# Reshaping a minibinder against a Hymenobacter acetyltransferase

The target, an acetyltransferase from Hymenobacter: MNIVIYGTGTQAELAYYFLAQDTEHEVVAFCVDAAYIDPHKPTLFHLPIISVEDLPSLFPPLAYQVHIALGHNLRRAQAFSLIKTFGYTCFTYIGSRALTWPNVVIGENVFIDPSTELHPFVQIGDNSIIGGTQIGHHARVGSNIMATSCLVGAKCTIGDGTYLGLNCVIREGVTIGKNNLIGACAYIDHDTEDDAVYSGPKSTKRAVPSSRVSFFNV

The starting design, an 87-residue minibinder: SSIQDELRKELEEAGGDPEEGYNIIFRYAMRIASEQKDKEKARQVFKIHPDIAAKFRKMENASEEERKELLAEIAEDQKRAAEILFQ

This is the structural model for those sequences.
């Protein structure tokens, strides 16, 4: 399959690398909004960067698919809506080393990195980025999600647009509302409302230098 | 003078530099698509670009001998792309 990546940031570089190294698919171009075209930087990985307005005429939907690699959930959702109006199938990347099962259901434009584990009966909506995350059996993960190296308990529901931060844990059976920001190392053991923010604990710097502390006593 | 004349001059000024030649060909493919309304030439050039990108990627860990071969192949690919634009 010939793929155009929407985006030129770090998520786009990561998607390019995994598609090039881990699949038989070929990335042929990048696209961005016209406002982000930089005539002094016309290429990425020696591939053209074109405006999204030129995309349907240069890379027709019948011959090409798009993968939208924008890290920000709202911007990715807006891009997904636009690209679907052009008639594209939005390519889902599932790492060849990721744990998955035949009865896992995954939408369009989902990025599942190689270190992710999806247990049986998991459902994942469209346009989500799932990296280094374990998702327990029967969990229902919505659309426009970003999950970053976290643990989602079995039978959880994760509302659309939610960000799951590094090393957070969602207790079995919990319903997370829409557009939550769940911070790094947060433990959530109850249902949350839409638009909620949960911060995890932060460490305090100690006054002693590391040379004076045995690693057995940290 | 034509877009093609400008392309020829820029490629000559690049002196065979692979990165510069690649960027020039891309810019002129886009100019021909927009200014001459010839998107088919741009589409044909963009079928060559992934092969060039793959060869640049291979050079990252290539021996000196392999690099010479890859650079020669890139030059041939760029020549094919330029010939499409010169038509």
């Amino acid at each position: 399959m010939n793929i155009v990546i929407y985006g030129t940031g770090t998520q786009a570089e990561l998607a390019y690398y995994f598609l090039a190294q881990d699949t038989e698919h070929e990335v042929v171009a990048f696209c961005v909004d016209a406002a982000y075209i930089d005539p002094h930087k016309p290429t990425l990985f020696h591939l053209p960067i074109i405006s999204v307005e030129d995309l349907p005429s240069l890379f027709p939907p019948l011959a090409y698919q798009v993968h939208i690699a924008l890290g920000h959930n709202l911007r990715r959702a807006q891009a997904f809506s636009l690209i679907k109006t052009f008639g594209y199938t939005c390519f889902t990347y599932i790492g060849s080393r990721a744990l998955t099962w035949p009865n896992v259901v995954i939408g369009e434009n989902v990025f599942i990195d190689p270190s992710t584990e999806l247990h049986p009966f998991v459902q994942i909506g469209d346009n989500s980025i799932i990296g280094g995350t374990q998702i327990g059996h029967h969990a229902r993960v919505g659309s426009n999600i970003m999950a970053t190296s976290c643990l989602v308990g079995a039978k959880c529901t994760i509302g659309d647009g939610t960000y799951l931060g590094l090393n957070c844990v969602i207790r079995e059976g919990v319903t997370i509302g829409k557009n939550n920001l769940i911070g790094a190392c947060a433990y959530i053991d109850h249902d949350t409302e839409d638009d909620a923010v949960y911060s995890g604990p932060k460490s305090t710097k100690r006054a002693v230098p590391s040379s004076r502390v045995s690693f057995f006593n940290v | 003078s034509s877009i093609q004349d400008e392309l020829r001059k820029e490629l000559e000024e690049a002196g065979g530099d692979p990165e510069e030649g690649y960027n020039i060909i891309f810019r002129y493919a886009m100019r021909i698509a927009s200014e001459q309304k010839d998107k088919e030439k741009a589409r044909q050039v963009f079928k060559i670009h992934p092969d060039i990108a793959a060869k640049f990627r291979k050079m990252e860990n290539a021996s000196e001998e392999e690099r010479k071969e890859l650079l020669a192949e890139i030059a041939e690919d760029q020549k094919r792309a330029a010939e499409i634009l010169f038509q």

The site combined a loop carrying target Pro42, Thr43, His46 and Leu47 with a nonpolar patch formed by Pro48, Ile50, Leu58 and Phe59. Target Tyr16, Glu26, Val28 and Ser57 lay around the edges. The binder met this surface with its second and third helices.

Every structure and binding outcome here was computed, not measured. Each candidate was built on the running best and compared with it.

## 1. His49Tyr

His49Tyr was predicted to enhance affinity. In the binder's third helix, His49 had only grazed target His46, Leu47 and Pro48, whereas tyrosine settled against Pro48. Aromatic rings pair well with proline, which may explain the gain. This candidate became the running best.

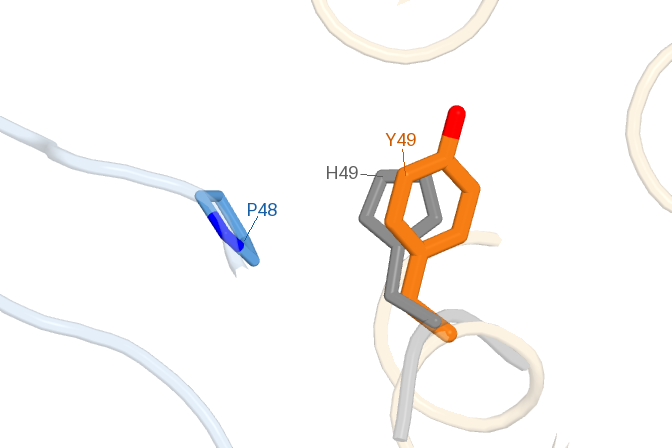
His49Tyr beside target Pro48, with the old side chain in gray, the new one in orange and target residues in blue. Only one of the repeated predictions is pictured each time, with dashes for its possible hydrogen bonds; the discussion ignores those that don't recur across predictions.

## 2. Asn23Asp and Ala33Gly

Together, Asn23Asp and Ala33Gly probably left the binder holding the target far less tightly, by the model's estimate. Asn23 had rested on target Pro42, while Ala33, also in the second helix, had no steady contact. The complex could not be modeled reliably. Glycine can loosen a helix, but this discarded pair alone could not assign blame.

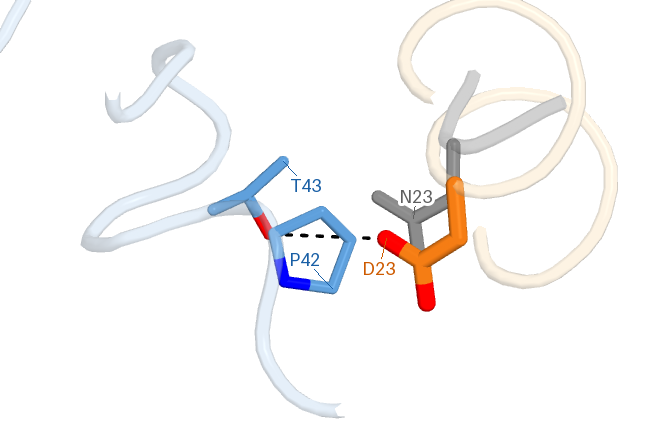
Asn23Asp with target Pro42 and Thr43.

## 3. Arg43His and Phe56Tyr

Once Arg43His and Phe56Tyr were made, the predicted interaction was undermined. Binder Arg43 had hydrogen-bonded to the backbone of target Ser57 and lain against Leu58, and binder Phe56 had touched target His46. Histidine lacks arginine's reach and tyrosine adds a hydroxyl to accommodate, but without a dependable model either could have been responsible. Neither was kept.

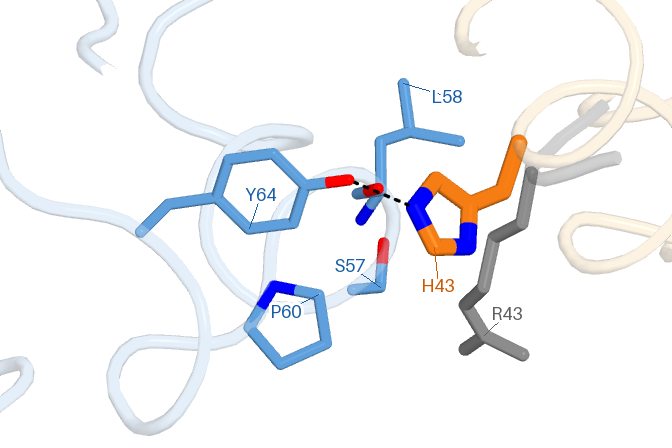
Arg43His with target Ser57, Leu58, Pro60 and Tyr64.

## 4. Arg57Phe

Arg57Phe was classed as sharply affinity-lowering in the prediction. Arg57, in the third helix, had hydrogen-bonded to target Tyr16, which a phenylalanine side chain cannot do. That loss is a plausible cause, although the new binding arrangement was uncertain. Arginine stayed.

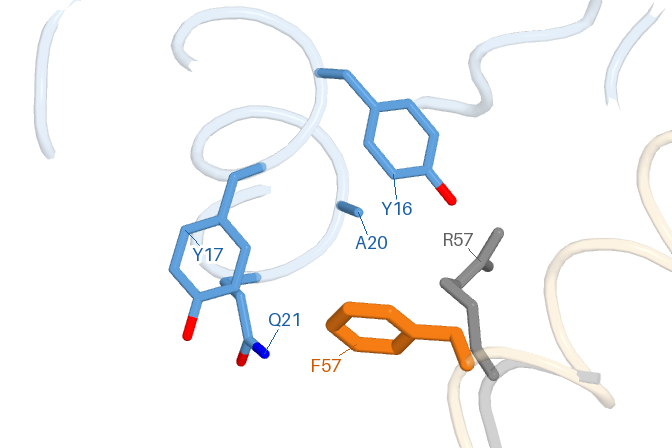
Arg57Phe with target Tyr16, Tyr17, Ala20 and Gln21.

## 5. Met30Ile

Met30Ile probably left the binder attached less tightly, according to the model. Met30 had reached from the second helix to target Leu58. Isoleucine is also nonpolar, but it branches near the backbone and may have fitted this helix less comfortably. No trustworthy structure emerged to check that, and methionine remained.

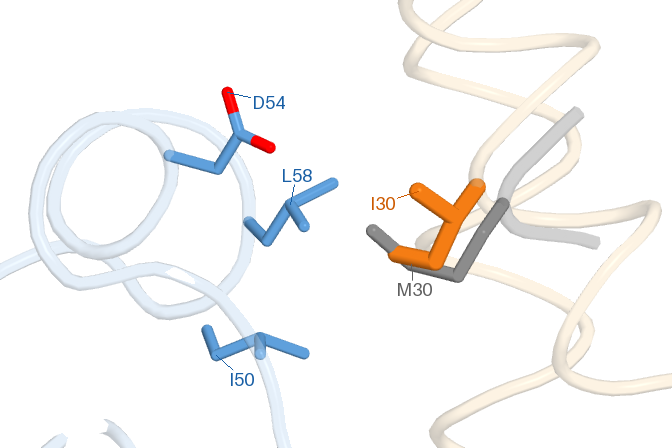
Met30Ile with target Ile50, Asp54 and Leu58.

## 6. Pro50Lys

With Pro50Lys in place, the computed interaction was severely weakened. Binder Pro50 had nestled against target Glu26 and Val28. Lysine might seem a natural partner for the glutamate, yet the model found no convincing placement for the binder. Proline's compact shape may have mattered more than charge, and it was retained.

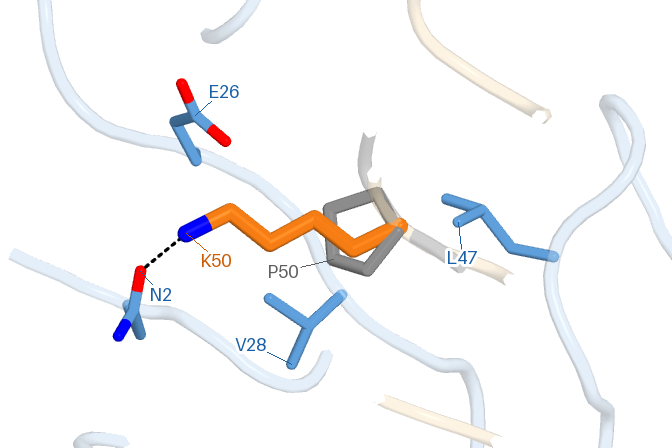
Pro50Lys with target Asn2, Glu26, Val28 and Leu47.

## 7. Tyr22Val

Tyr22Val was predicted to be strongly affinity-enhancing. From the second helix, Tyr22 had touched target Thr43 and His46 and hydrogen-bonded to the backbone of His46 and Leu47. Valine gave up those bonds but kept the packing, and binder Tyr49 gained contact with target Leu47. A smaller side chain perhaps let the helices seat better against the loop. Val22 joined Tyr49 in the running best.

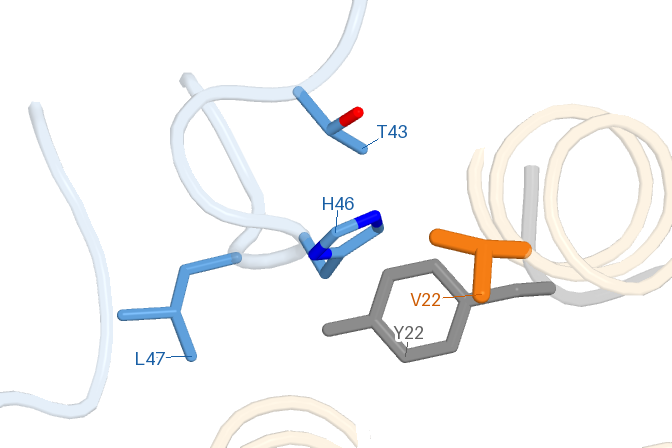
Tyr22Val with target Thr43, His46 and Leu47.

## 8. Glu19Asn and Phe46His

Glu19Asn with Phe46His probably left the modeled binder gripping much less tightly. Binder Glu19 had touched and hydrogen-bonded to target His46, while binder Phe46 had covered target Pro48, Leu58 and Phe59. Asparagine shortens the first contact, and histidine brings polarity to a greasy patch. Either might have hurt, but the structure was too uncertain to tell. Both were dropped.

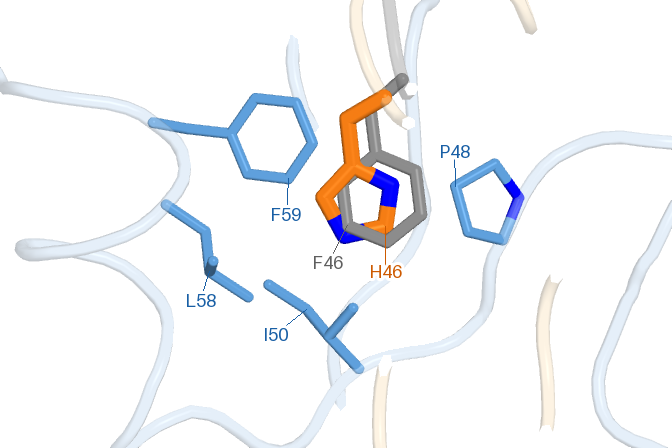
Phe46His with target Pro48, Ile50, Leu58 and Phe59.

## 9. Phe26Arg and Phe46Trp

Once Phe26Arg and Phe46Trp were introduced, predicted binding fell steeply. Binder Phe26 had spanned target Pro42, Pro48 and Ile50, sharing the nonpolar patch with Phe46. Burying a charge could be costly there, as could crowding in a larger ring. No reliable complex was obtained to distinguish the two, and the pair was rejected.

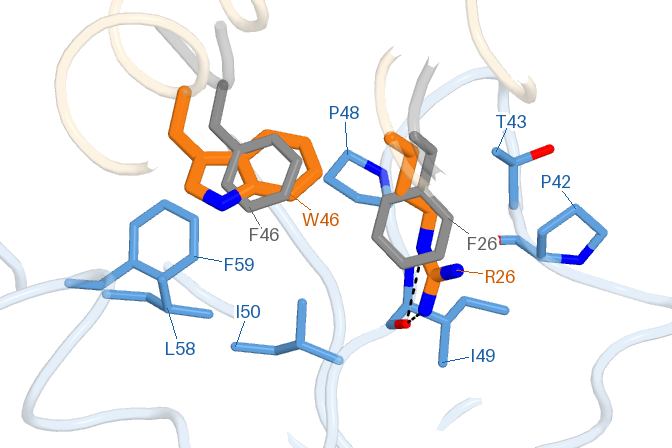
Phe26Arg and Phe46Trp with target Pro42, Thr43, Pro48, Ile49, Ile50, Leu58 and Phe59.

## 10. Glu19Tyr and Ala42Leu

The combination of Glu19Tyr and Ala42Leu was predicted to lower affinity greatly. Tyr19 still touched target His46 but lost glutamate's hydrogen bond. In the third helix, Leu42 packed against target Leu58, which alanine had hardly reached.

Contacts shifted nearby: target Ile50 traded binder Phe26 for Phe46, binder Met30 left target Leu58, and binder Lys39 stopped packing against target Ser57. The missing bond or the rearrangement could explain the drop. The running best was unchanged.

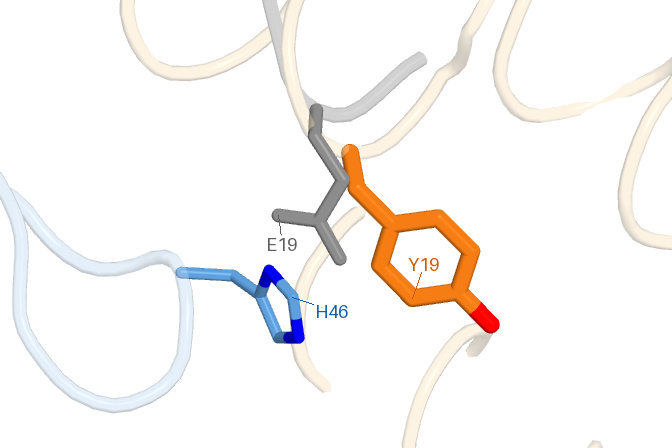
Glu19Tyr beside target His46.

## 11. Met30Ile and Tyr49Trp

Met30Ile plus Tyr49Trp probably left the binder much more weakly attached, as modeled. Ile30 merely brushed target Ile50, Asp54 and Leu58. Trp49 kept tyrosine's contacts with target Leu47 and Pro48 and added a hydrogen bond to the His46 backbone, but binder Val22 lost touch with that histidine. Met30Ile had already been unfavorable alone, so tryptophan's share was unclear. Neither was carried forward.

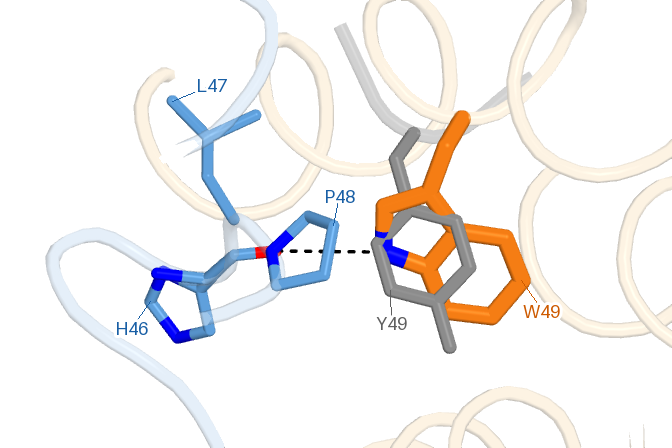
Tyr49Trp with target His46, Leu47 and Pro48.

## 12. Asn23Asp

When Asn23Asp was made alone, the predicted interaction was preserved at about the level of the running best. Like asparagine, the similarly shaped aspartate lay against target Pro42 and hydrogen-bonded to Thr43. This cast suspicion on Ala33Gly in candidate 2, although the binder had since acquired Val22. With no clear gain, Asn23 stayed.

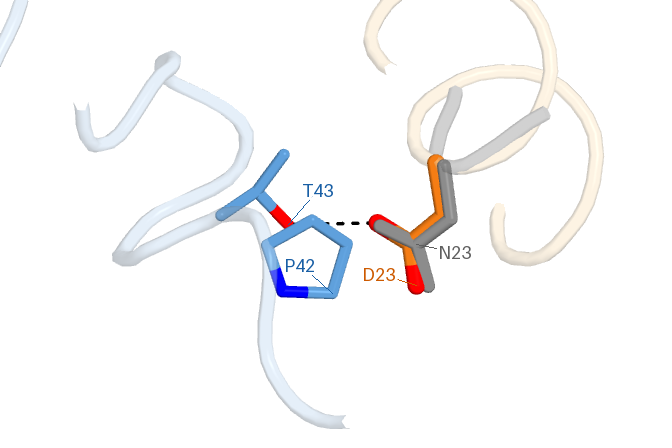
Asn23Asp with target Pro42 and Thr43.

## 13. Lys47Arg and Ala54Pro

The variant carrying Lys47Arg and Ala54Pro was computed to have far lower affinity. Lysine and arginine alike only skimmed target Tyr64, and Pro54 just grazed target Glu26 where alanine had made no steady contact. Binder Arg57 stopped packing against target Tyr16, while binder Asp51 moved away from the like-charged Glu26. Proline may have distorted the third helix, though it was not tested separately. Both were discarded.

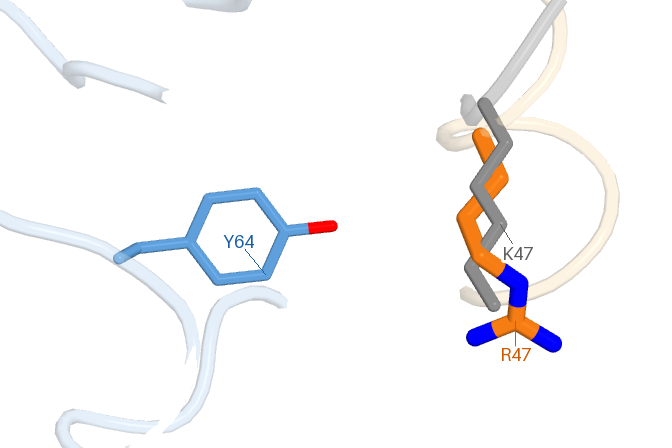
Lys47Arg beside target Tyr64.

## 14. Val22Gln and Pro50Tyr

Val22Gln with Pro50Tyr probably left the binder holding far less tightly, the model indicated. Gln22 kept valine's packing and added hydrogen bonds to the side chain and backbone of target His46. Tyr50 touched target Glu26 but lost Val28.

Elsewhere, binder Glu19 lost its bond to target His46 and binder Tyr49 left target Leu47. Binder Arg43 gained a bond to the target Leu58 backbone, and Asp51 drew away from target Glu26. The new bonds apparently could not offset a poorer fit from one or both larger residues, and the pair was set aside.

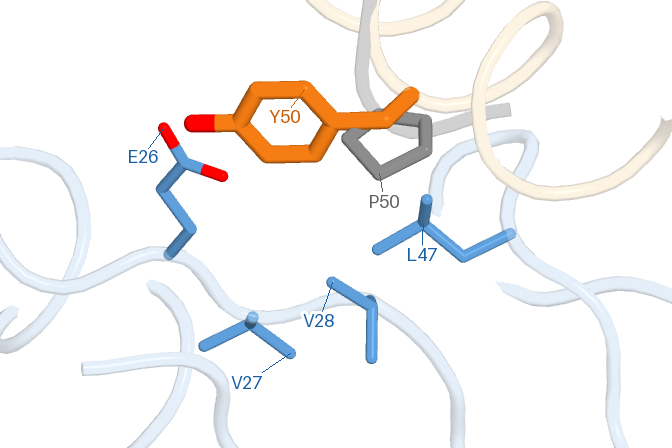
Pro50Tyr with target Glu26, Val27, Val28 and Leu47.

## 15. Asn23Trp

Once Asn23Trp was made, the predicted interaction was badly undermined. Tryptophan still touched target Pro42 but lacked the hydrogen bond to Thr43 that asparagine and aspartate had both formed. The position seemed to suit a small polar side chain, and Asn23 remained.

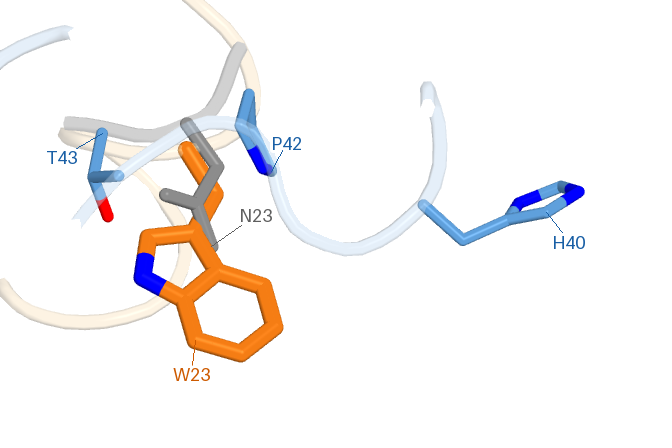
Asn23Trp with target His40, Pro42 and Thr43.

## 16. Ala42Leu and Phe46Leu

Ala42Leu with Phe46Leu was predicted to be affinity-enhancing. Leu42 closed the gap to target Leu58, while Leu46 kept phenylalanine's contacts with target Pro48, Leu58 and Phe59. Binder Phe26 gained target Ile49, and binder Lys39 formed a salt bridge with target Asp54 and shifted its packing from Ser57 to Leu58. Binder Met30 and Tyr49 lost contact with target Leu58 and Leu47, respectively.

Leu42 had also appeared in the much weaker candidate 10, so perhaps the smaller residue at 46 made room for it, or keeping Glu19 mattered. Neither leucine could be credited alone. This candidate became the running best.

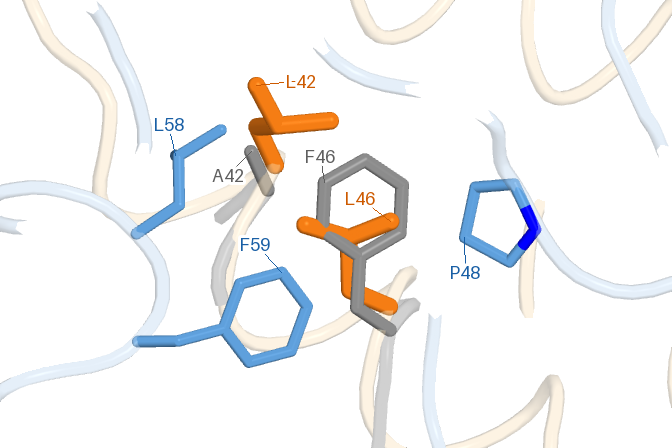
Phe46Leu and Ala42Leu with target Pro48, Leu58 and Phe59.

## What this target wants from a binder

The best design overall carried Tyr22Val, Ala42Leu, Phe46Leu and His49Tyr: SSIQDELRKELEEAGGDPEEGVNIIFRYAMRIASEQKDKEKLRQVLKIYPDIAAKFRKMENASEEERKELLAEIAEDQKRAAEILFQ

Its interface was modeled with confidence, and it was predicted to bind far better than the starting design.

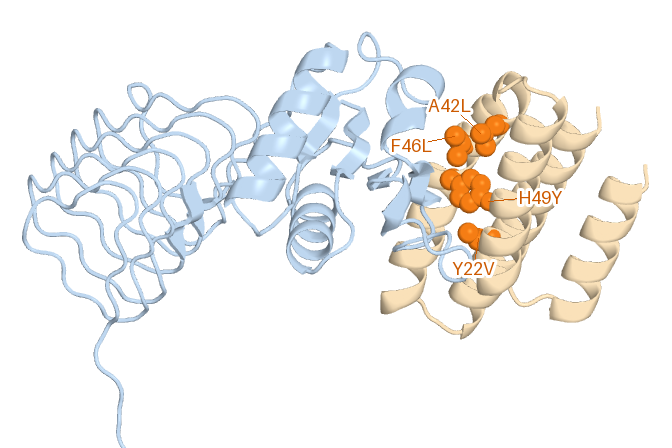
The final complex, with the target in pale blue, the binder in pale orange and side chains that differ from the start as orange spheres.

The predictions favored a nonpolar center, with binder Phe26, Leu42 and Leu46 covering the patch around target Pro48, Ile50 and Leu58, and Tyr49 resting on Pro48. They preferred compact residues at binder positions 22 and 50: valine against target His46, and proline against target Glu26 and Val28.

Around that center, the favored designs kept polar partners: binder Glu19 for target His46, Asn23 or Asp23 for Thr43, Lys39 for Asp54 and Ser57, Arg43 for the Ser57 backbone, and Arg57 for Tyr16.

The predictions argued against large aromatics at binder position 23 or 57, isoleucine at 30 and lysine at 50. Less certainly, since these came in pairs, they disfavored polar or bulkier residues in the center and new glycines or prolines within the helices. Close fit appeared to count for more than additional hydrogen bonds.